Replacements in a minibinder against a bacterial heavy-metal-associated domain

The target is a bacterial heavy-metal-associated domain-containing protein, or possibly one domain of it.

Target sequence: MLVPKSMCREGDMVKKLELNIEGMSCPHCVQAVRSTLEGLPGVESVLVELSDKKATLDVDDDFDVALAVTAVEETGFSVV

Starting binder sequence: SPEMRKVTAKIAAILGNIVIARKDGDEAAEKSHIERLEDVGKDEGLKEMVKDTIKLYKEKNPKKYNKLKDVFEKLEEIVQ

Modelled complex:
Amino acid sequence: MLVPKSMCREGDMVKKLELNIEGMSCPHCVQAVRSTLEGLPGVESVLVELSDKKATLDVDDDFDVALAVTAVEETGFSVV
Amino acid sequence: SPEMRKVTAKIAAILGNIVIARKDGDEAAEKSHIERLEDVGKDEGLKEMVKDTIKLYKEKNPKKYNKLKDVFEKLEEIVQ
Repeated sequence: MLVPKSMCREGDMVKKLELNIEGMSCPHCVQAVRSTLEGLPGVESVLVELSDKKATLDVDDDFDVALAVTAVEETGFSVV
Repeated sequence: SPEMRKVTAKIAAILGNIVIARKDGDEAAEKSHIERLEDVGKDEGLKEMVKDTIKLYKEKNPKKYNKLKDVFEKLEEIVQ
């Protein structure tokens, strides 16, 4: 299924953002990072992978990457 | 602006903690995080940026706004 039936909209393609996160070592850490990032304005979805120490976000075209970095740091971790 | 980004990230982190507390059924943690959020709204220096953050949620993440409408309404009342 390839084409939306509604008005043509820029951003039919989801923009992907990957963050490498240091200090994320436990399931509670993953939950905190995931919940914080999912709650950001302009973020559609989030996958946090503890084994890879990585968060993958689907975001709007005009999403401010620095906002996501700041949000992870506010949660208590570091983005590299 | 860097200041706006910090305010939005701080709010997002607190909202994420509220979501976790609700999922876990931890009413004391939820109350504590709601109080932290209210304290952000009471800061006269942040008041306008908090208003702008709420507006951004309504525009960019209406599902999150509606899910936490009770929390957002408390915050809106404080910053008015």

All structures and binding effects described here, however plausible, are computed predictions and not measurements.

The first mutant, p.Arg5Val+p.Gly16Glu+p.Asn61Val, is predicted to impair binding relative to the starting design, the initial reference. In binder helix 1, Val5 gives up the arginine's salt bridge to target Asp64 and its packing on Leu67, while Glu16 rests against target Ser35 without glycine's backbone hydrogen bond. The loop residue Val61 meets target Pro41. The lost polar contacts may matter, but no single replacement can be blamed.

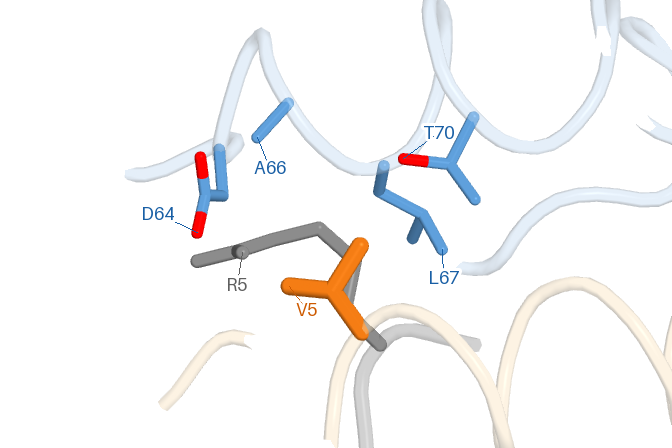
Binder p.Arg5Val beside target Asp64, Ala66, Leu67 and Thr70, with the old side chain gray, the new one orange and the target blue. Throughout, dashed lines are the polar contacts of just the one model drawn; the text follows the consensus of the predictions, so the two can differ.

With p.Ala9Leu+p.Lys10Val+p.Asp24Asn, all in helix 1, predicted affinity falls sharply. Leu9 covers the same target residues as alanine, Thr70 and Ala71, and neither other replacement makes a steady contact. Binder Arg5 loses target Ala66 and Leu67, and binder Lys23 nears the like-charged target Arg34, suggesting that the added bulk may displace the helix.

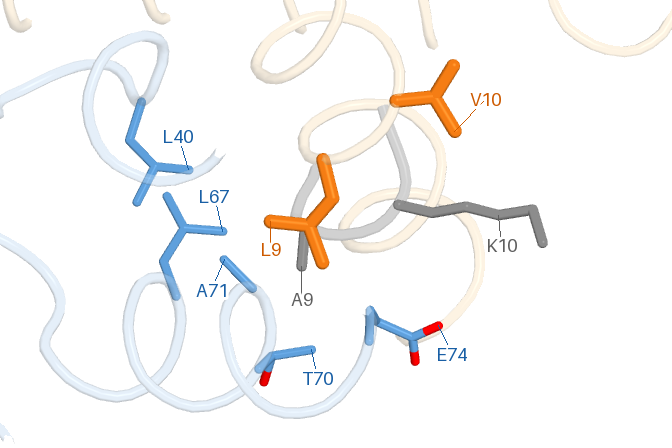
Binder p.Ala9Leu and p.Lys10Val near target Leu67, Thr70, Ala71 and Glu74.

The modelled interaction also gets much weaker with p.Arg5Lys+p.Ala12Val+p.Lys60Arg. Lys5 and Arg60 preserve their salt bridges, but Lys5 no longer reaches target Leu67 or Thr70. Val12 extends beyond target Leu40 to Thr36 and Gly39, while binder Thr8 and Tyr57 lose target Pro41. Conserving charge appears insufficient when the surrounding packing changes.

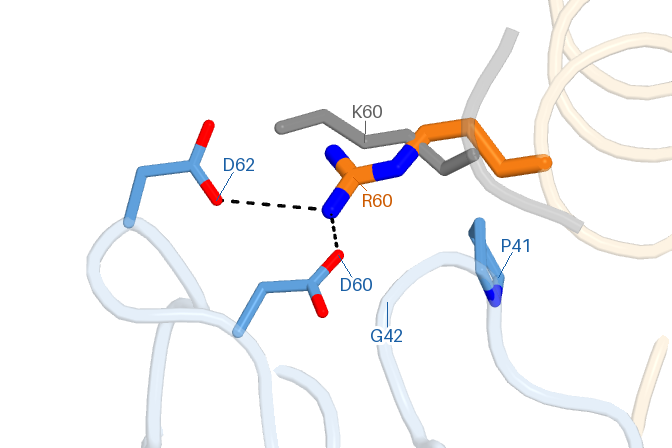
Binder p.Lys60Arg with target Pro41, Gly42, Asp60 and Asp62.

For p.Ala12Arg alone, computed binding goes far down. Alanine sits against target Leu40, whereas the arginine mutant cannot be placed reliably on the target. A long, charged side chain probably does not fit this close, nonpolar contact.

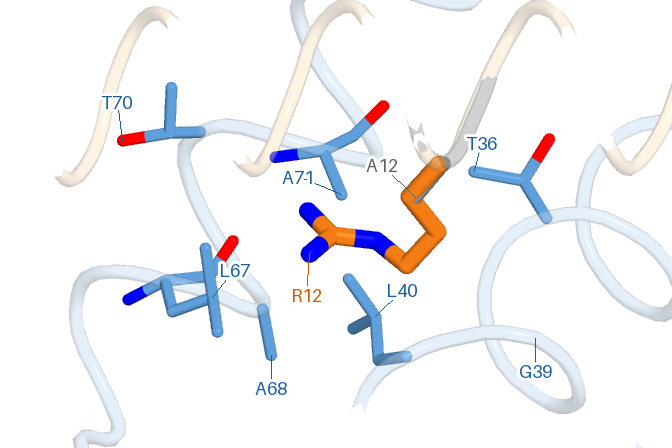
Binder p.Ala12Arg, overlaid on the earlier design's pose, among target residues including Thr36, Leu40, Leu67 and Ala71.

The replacement p.Tyr57Ile, in helix 3, is predicted to improve binding, and this mutant becomes the reference. Tyrosine lies across target Gly39, Leu40 and Pro41 and hydrogen-bonds to the Gly39 backbone, while isoleucine touches only Pro41. A compact hydrophobic group may let the binder settle better against this loop, although the contacts alone do not explain the gain.

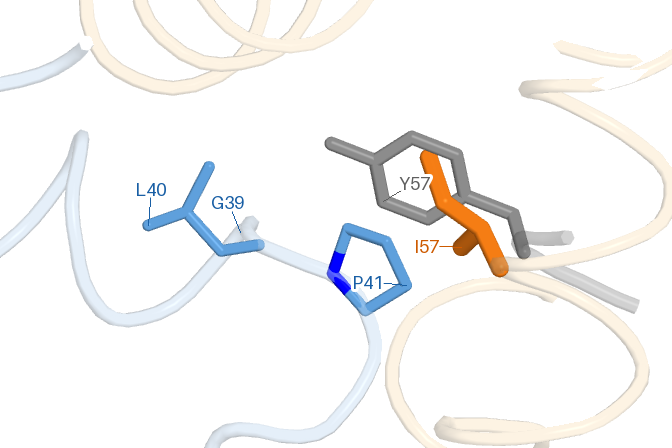
Binder p.Tyr57Ile beside target Gly39, Leu40 and Pro41.

Predicted affinity is essentially unchanged by p.Asn61Leu. In this reference, asparagine hydrogen-bonds to the backbone of target Leu40 and Gly42. Leucine instead lies against Gly39, Leu40 and Pro41, and binder Lys60 loses its contact with target Gly42 and its salt bridge to Asp62. Nonpolar packing may offset the polar losses, but the replacement is not kept.

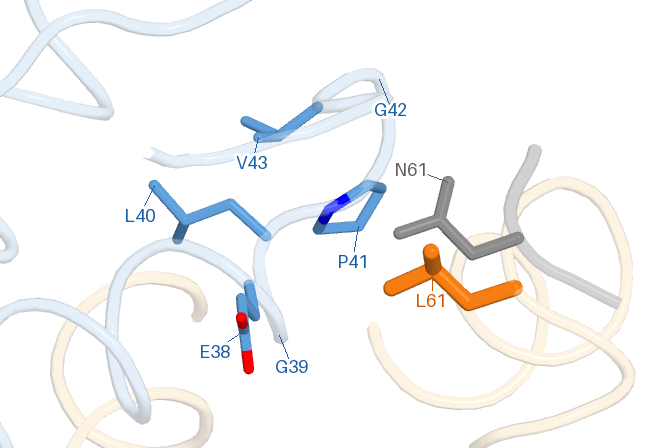
Binder p.Asn61Leu along target residues Glu38 to Val43.

The mutant p.Ala9His+p.Asn61Ser+p.Lys64Arg is much less likely to bind, by the model. His9 adds hydrogen bonds to target Thr70, Glu74 and the Leu67 backbone, Ser61 keeps only the bond to Gly42, and Arg64 in helix 4 forms a salt bridge with target Glu38. However, binder Arg5 loses target Ala66 and binder Thr8 loses Leu67. As with leucine, a larger residue at position 9 may disturb its neighbors, though neither is tested alone.

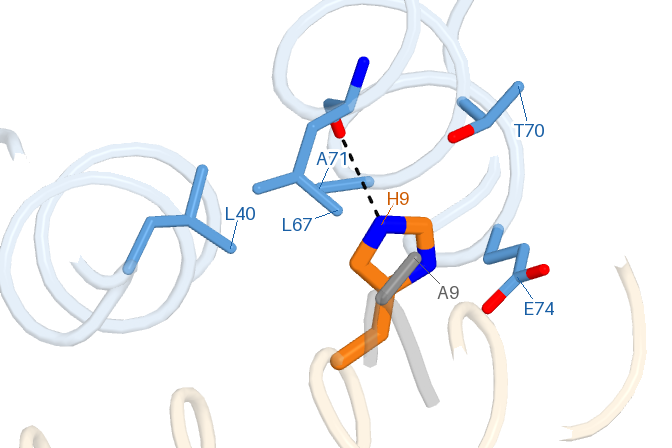
Binder p.Ala9His with target Leu40, Leu67, Thr70, Ala71 and Glu74.

With p.Asn61Arg, the modelled interaction gets weaker. The binder's hydrogen bonds move from the backbone of target Leu40 and Gly42 to that of Glu38 and Val43. Since leucine is tolerated without either original bond, arginine's length or charge is a likelier cause than their loss.

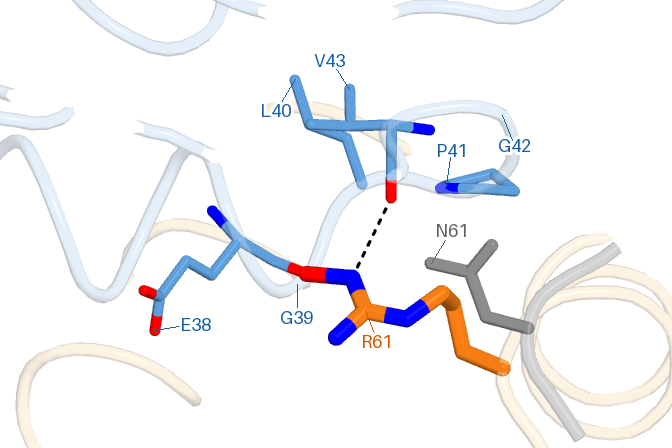
Binder p.Asn61Arg along target residues Glu38 to Val43.

Computed binding goes down steeply with p.Lys60Val in helix 3. Lysine leans on target Pro41 and Gly42 and forms salt bridges with Asp60 and Asp62. Valine retains only Pro41, and binder Asn61 loses its bond to the target Leu40 backbone. A short side chain that branches beside the backbone may suit this helix end poorly; the mutant does not establish that charge is responsible.

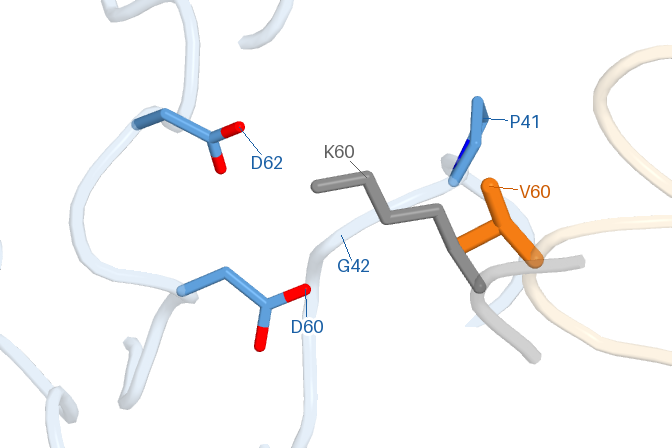
Binder p.Lys60Val with target Pro41, Gly42, Asp60 and Asp62.

The combination p.Lys6Asn+p.Ala12Thr+p.Ile57Val leaves predicted affinity about level and is not retained. Binder position 6 only grazes target Thr70 with either residue, Thr12 adds target Gly39 to the Leu40 contact, and Val57 still meets Pro41. Position 12 therefore seems to accept modest enlargement, at least in this company.

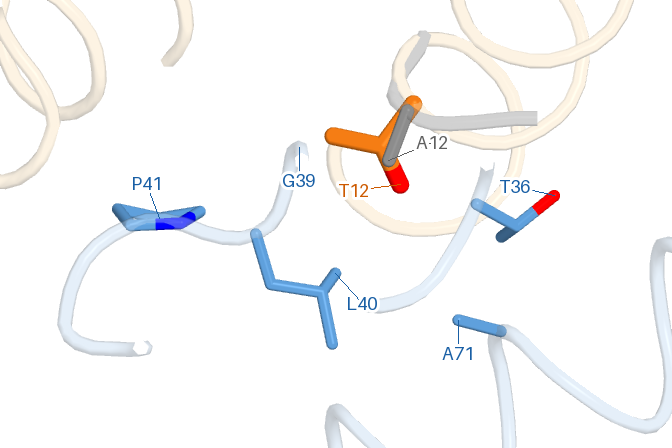
Binder p.Ala12Thr among target Thr36, Gly39, Leu40, Pro41 and Ala71.

Reversing a charge with p.Lys60Glu makes little difference to computed binding, and the reference stands. Both salt bridges disappear and glutamate approaches the like-charged target Asp60. It keeps the Pro41 contact, however, and gains a main-chain hydrogen bond with target Gly42, while binder Asn61 bonds to the target Glu38 backbone. These bonds may compensate, and lost salt bridges alone seem unable to explain the valine result.

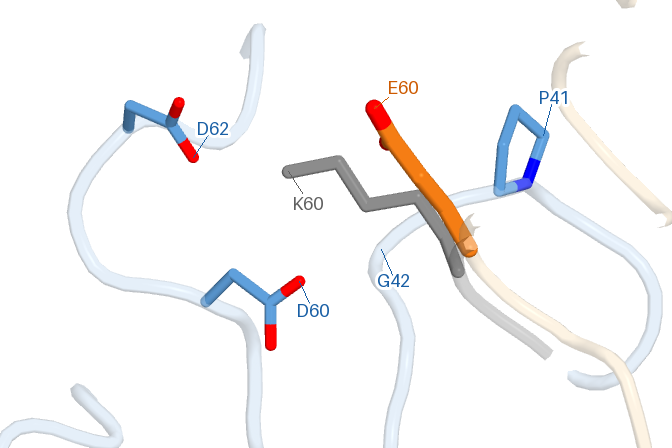
Binder p.Lys60Glu with target Pro41, Gly42, Asp60 and Asp62.

The replacement p.Gly16Leu is predicted to impair binding severely. Glycine lightly brushes target Ser35 and Thr36, and with leucine the model finds no dependable arrangement of the complex. The two helices probably pass too closely here for a bulky side chain.

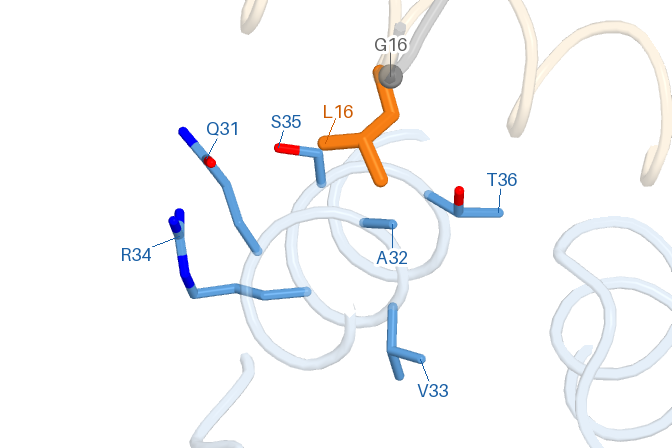
Binder p.Gly16Leu, overlaid on the earlier design's pose, beside target residues Gln31 to Thr36.

With p.Arg5Tyr+p.Ala13Val+p.Gly16Ala, predicted affinity rises, and all three replacements enter the reference. Tyr5 exchanges the salt bridge to target Asp64 for a hydrogen bond and packing, while still covering Ala66, Leu67 and Thr70. Val13 rests on target Glu74 and Thr75, which alanine scarcely reaches, and Ala16 sits against Ser35 and Thr36, although binder Ile20 loses Ser35. Filling small gaps and replacing a flexible helical glycine could both help, but the contributions are not separated.

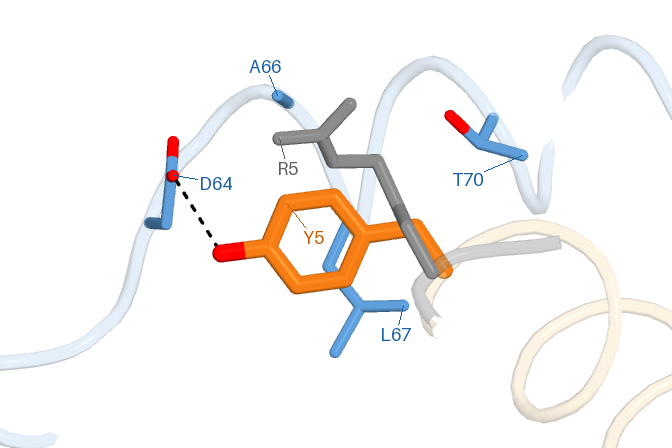
Binder p.Arg5Tyr with target Asp64, Ala66, Leu67 and Thr70.

The modelled interaction holds steady with p.Glu48Asp, which is not kept. Neither acid makes a lasting target contact from this helix 3 position. Binder Lys23 moves away from target Arg34, with no evident benefit.

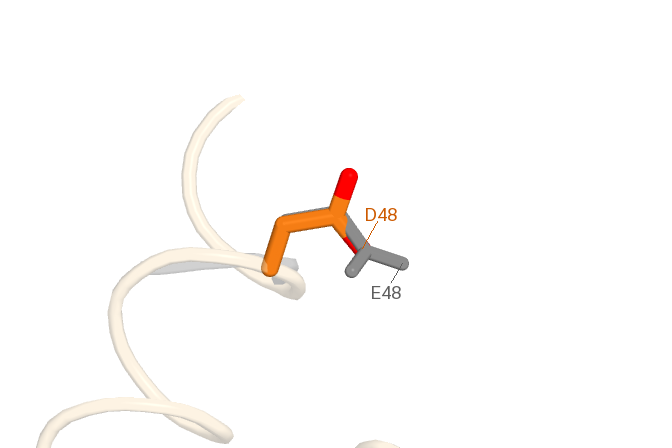
Binder p.Glu48Asp, with no target residue near enough to be drawn.

By the model, p.Ala16Pro+p.Ile20Thr+p.Leu56Phe is far less likely to bind. Pro16 touches target Ser35 and Gly39 instead of Ser35 and Thr36, Thr20 gives up isoleucine's contact with target Gln31, and Phe56 meets Pro41 as leucine does. Binder Val13 also slips from target Glu74 toward Thr36. Proline lacks the backbone hydrogen a helix needs, so distortion of helix 1 is a plausible, unproven cause.

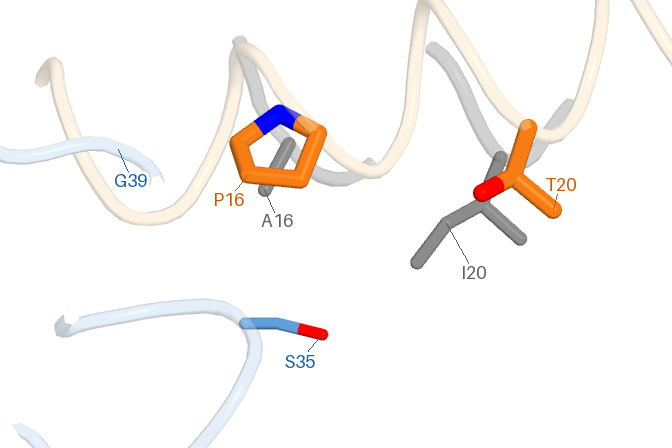
Binder p.Ala16Pro and p.Ile20Thr near target Ser35 and Gly39, with the old binder overlaid on the new pose.

For p.Asp52Glu+p.Ile57Tyr+p.Lys67Glu, computed binding stays about the same, so the reference is unchanged. Binder positions 52 and 67 have no steady target contact before or after. Tyr57 recovers its hydrogen bond to the target Gly39 backbone, while binder Tyr5 loses target Thr70. Isoleucine's earlier advantage may thus depend on the surrounding sequence, or be masked by the other replacements.

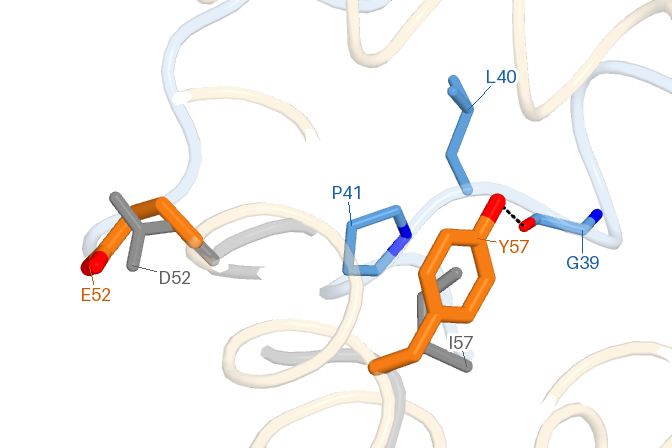
Binder p.Ile57Tyr and p.Asp52Glu, shown with target Gly39, Leu40 and Pro41.

Predicted affinity is likewise little changed by p.Lys60Phe, which is not adopted. Phenylalanine forms no salt bridges, but it stays on target Pro41 and gains the main-chain bond to Gly42 seen with glutamate and absent with valine. Binder Asn61 and Lys64 rearrange along the target backbone. Fit against this loop appears to matter more than charge.

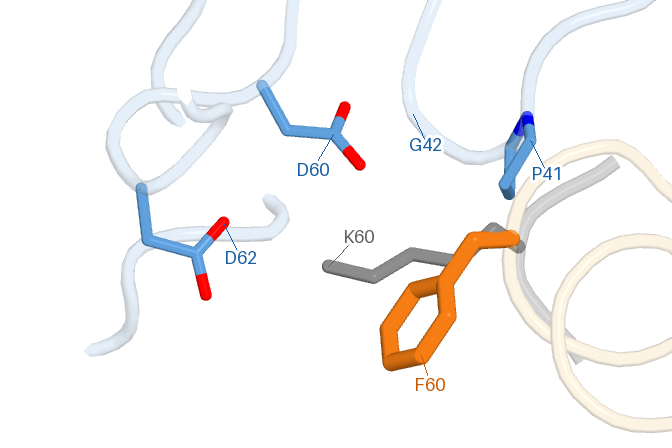
Binder p.Lys60Phe with target Pro41, Gly42, Asp60 and Asp62.

The best design overall carries p.Arg5Tyr+p.Ala13Val+p.Gly16Ala+p.Tyr57Ile. It is predicted to bind far better than the starting design, and its interface is modelled with confidence.

Final binder sequence: SPEMYKVTAKIAVILANIVIARKDGDEAAEKSHIERLEDVGKDEGLKEMVKDTIKLIKEKNPKKYNKLKDVFEKLEEIVQ

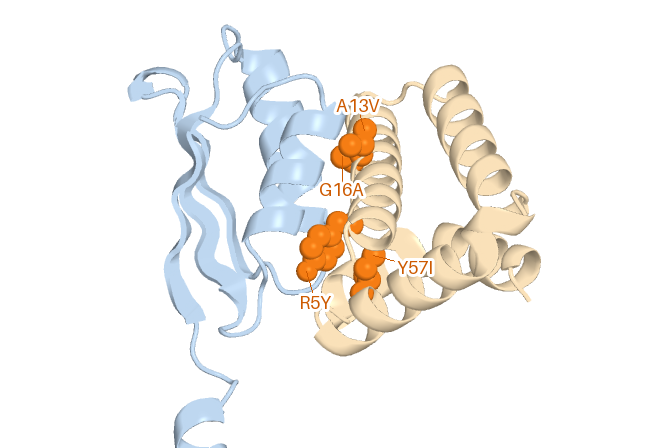
The whole final complex, with the target pale blue, the binder pale orange and the side chains that differ from the start as orange spheres.

Against this target, the predictions favor a closely fitting, largely nonpolar face on binder helix 1. Small residues suit its middle, with alanine at position 9 against target Thr70 and Ala71, at 12 against Leu40, and at 16 against Ser35 and Thr36. Tyr5, spanning target Asp64 to Thr70, and Val13, on Glu74 and Thr75, are favored as a group with Ala16. Binder Thr8 and Ile20 complete this face at target Pro41 and Leu67, and at Gln31, respectively.

Around target Pro41, the predictions favor hydrophobic residues at binder positions 56 and 57, with Asn61 and Lys64 bonding to the nearby target backbone. Position 60 accepts lysine, glutamate or phenylalanine, and position 61 also accepts leucine. The clearest replacements to avoid are arginine at 12 or 61, leucine at 16 and valine at 60. Large residues at 9 and proline at 16 are suspect on the evidence of combined mutants only. Throughout, the model appears to reward fit more than additional hydrogen bonds or salt bridges.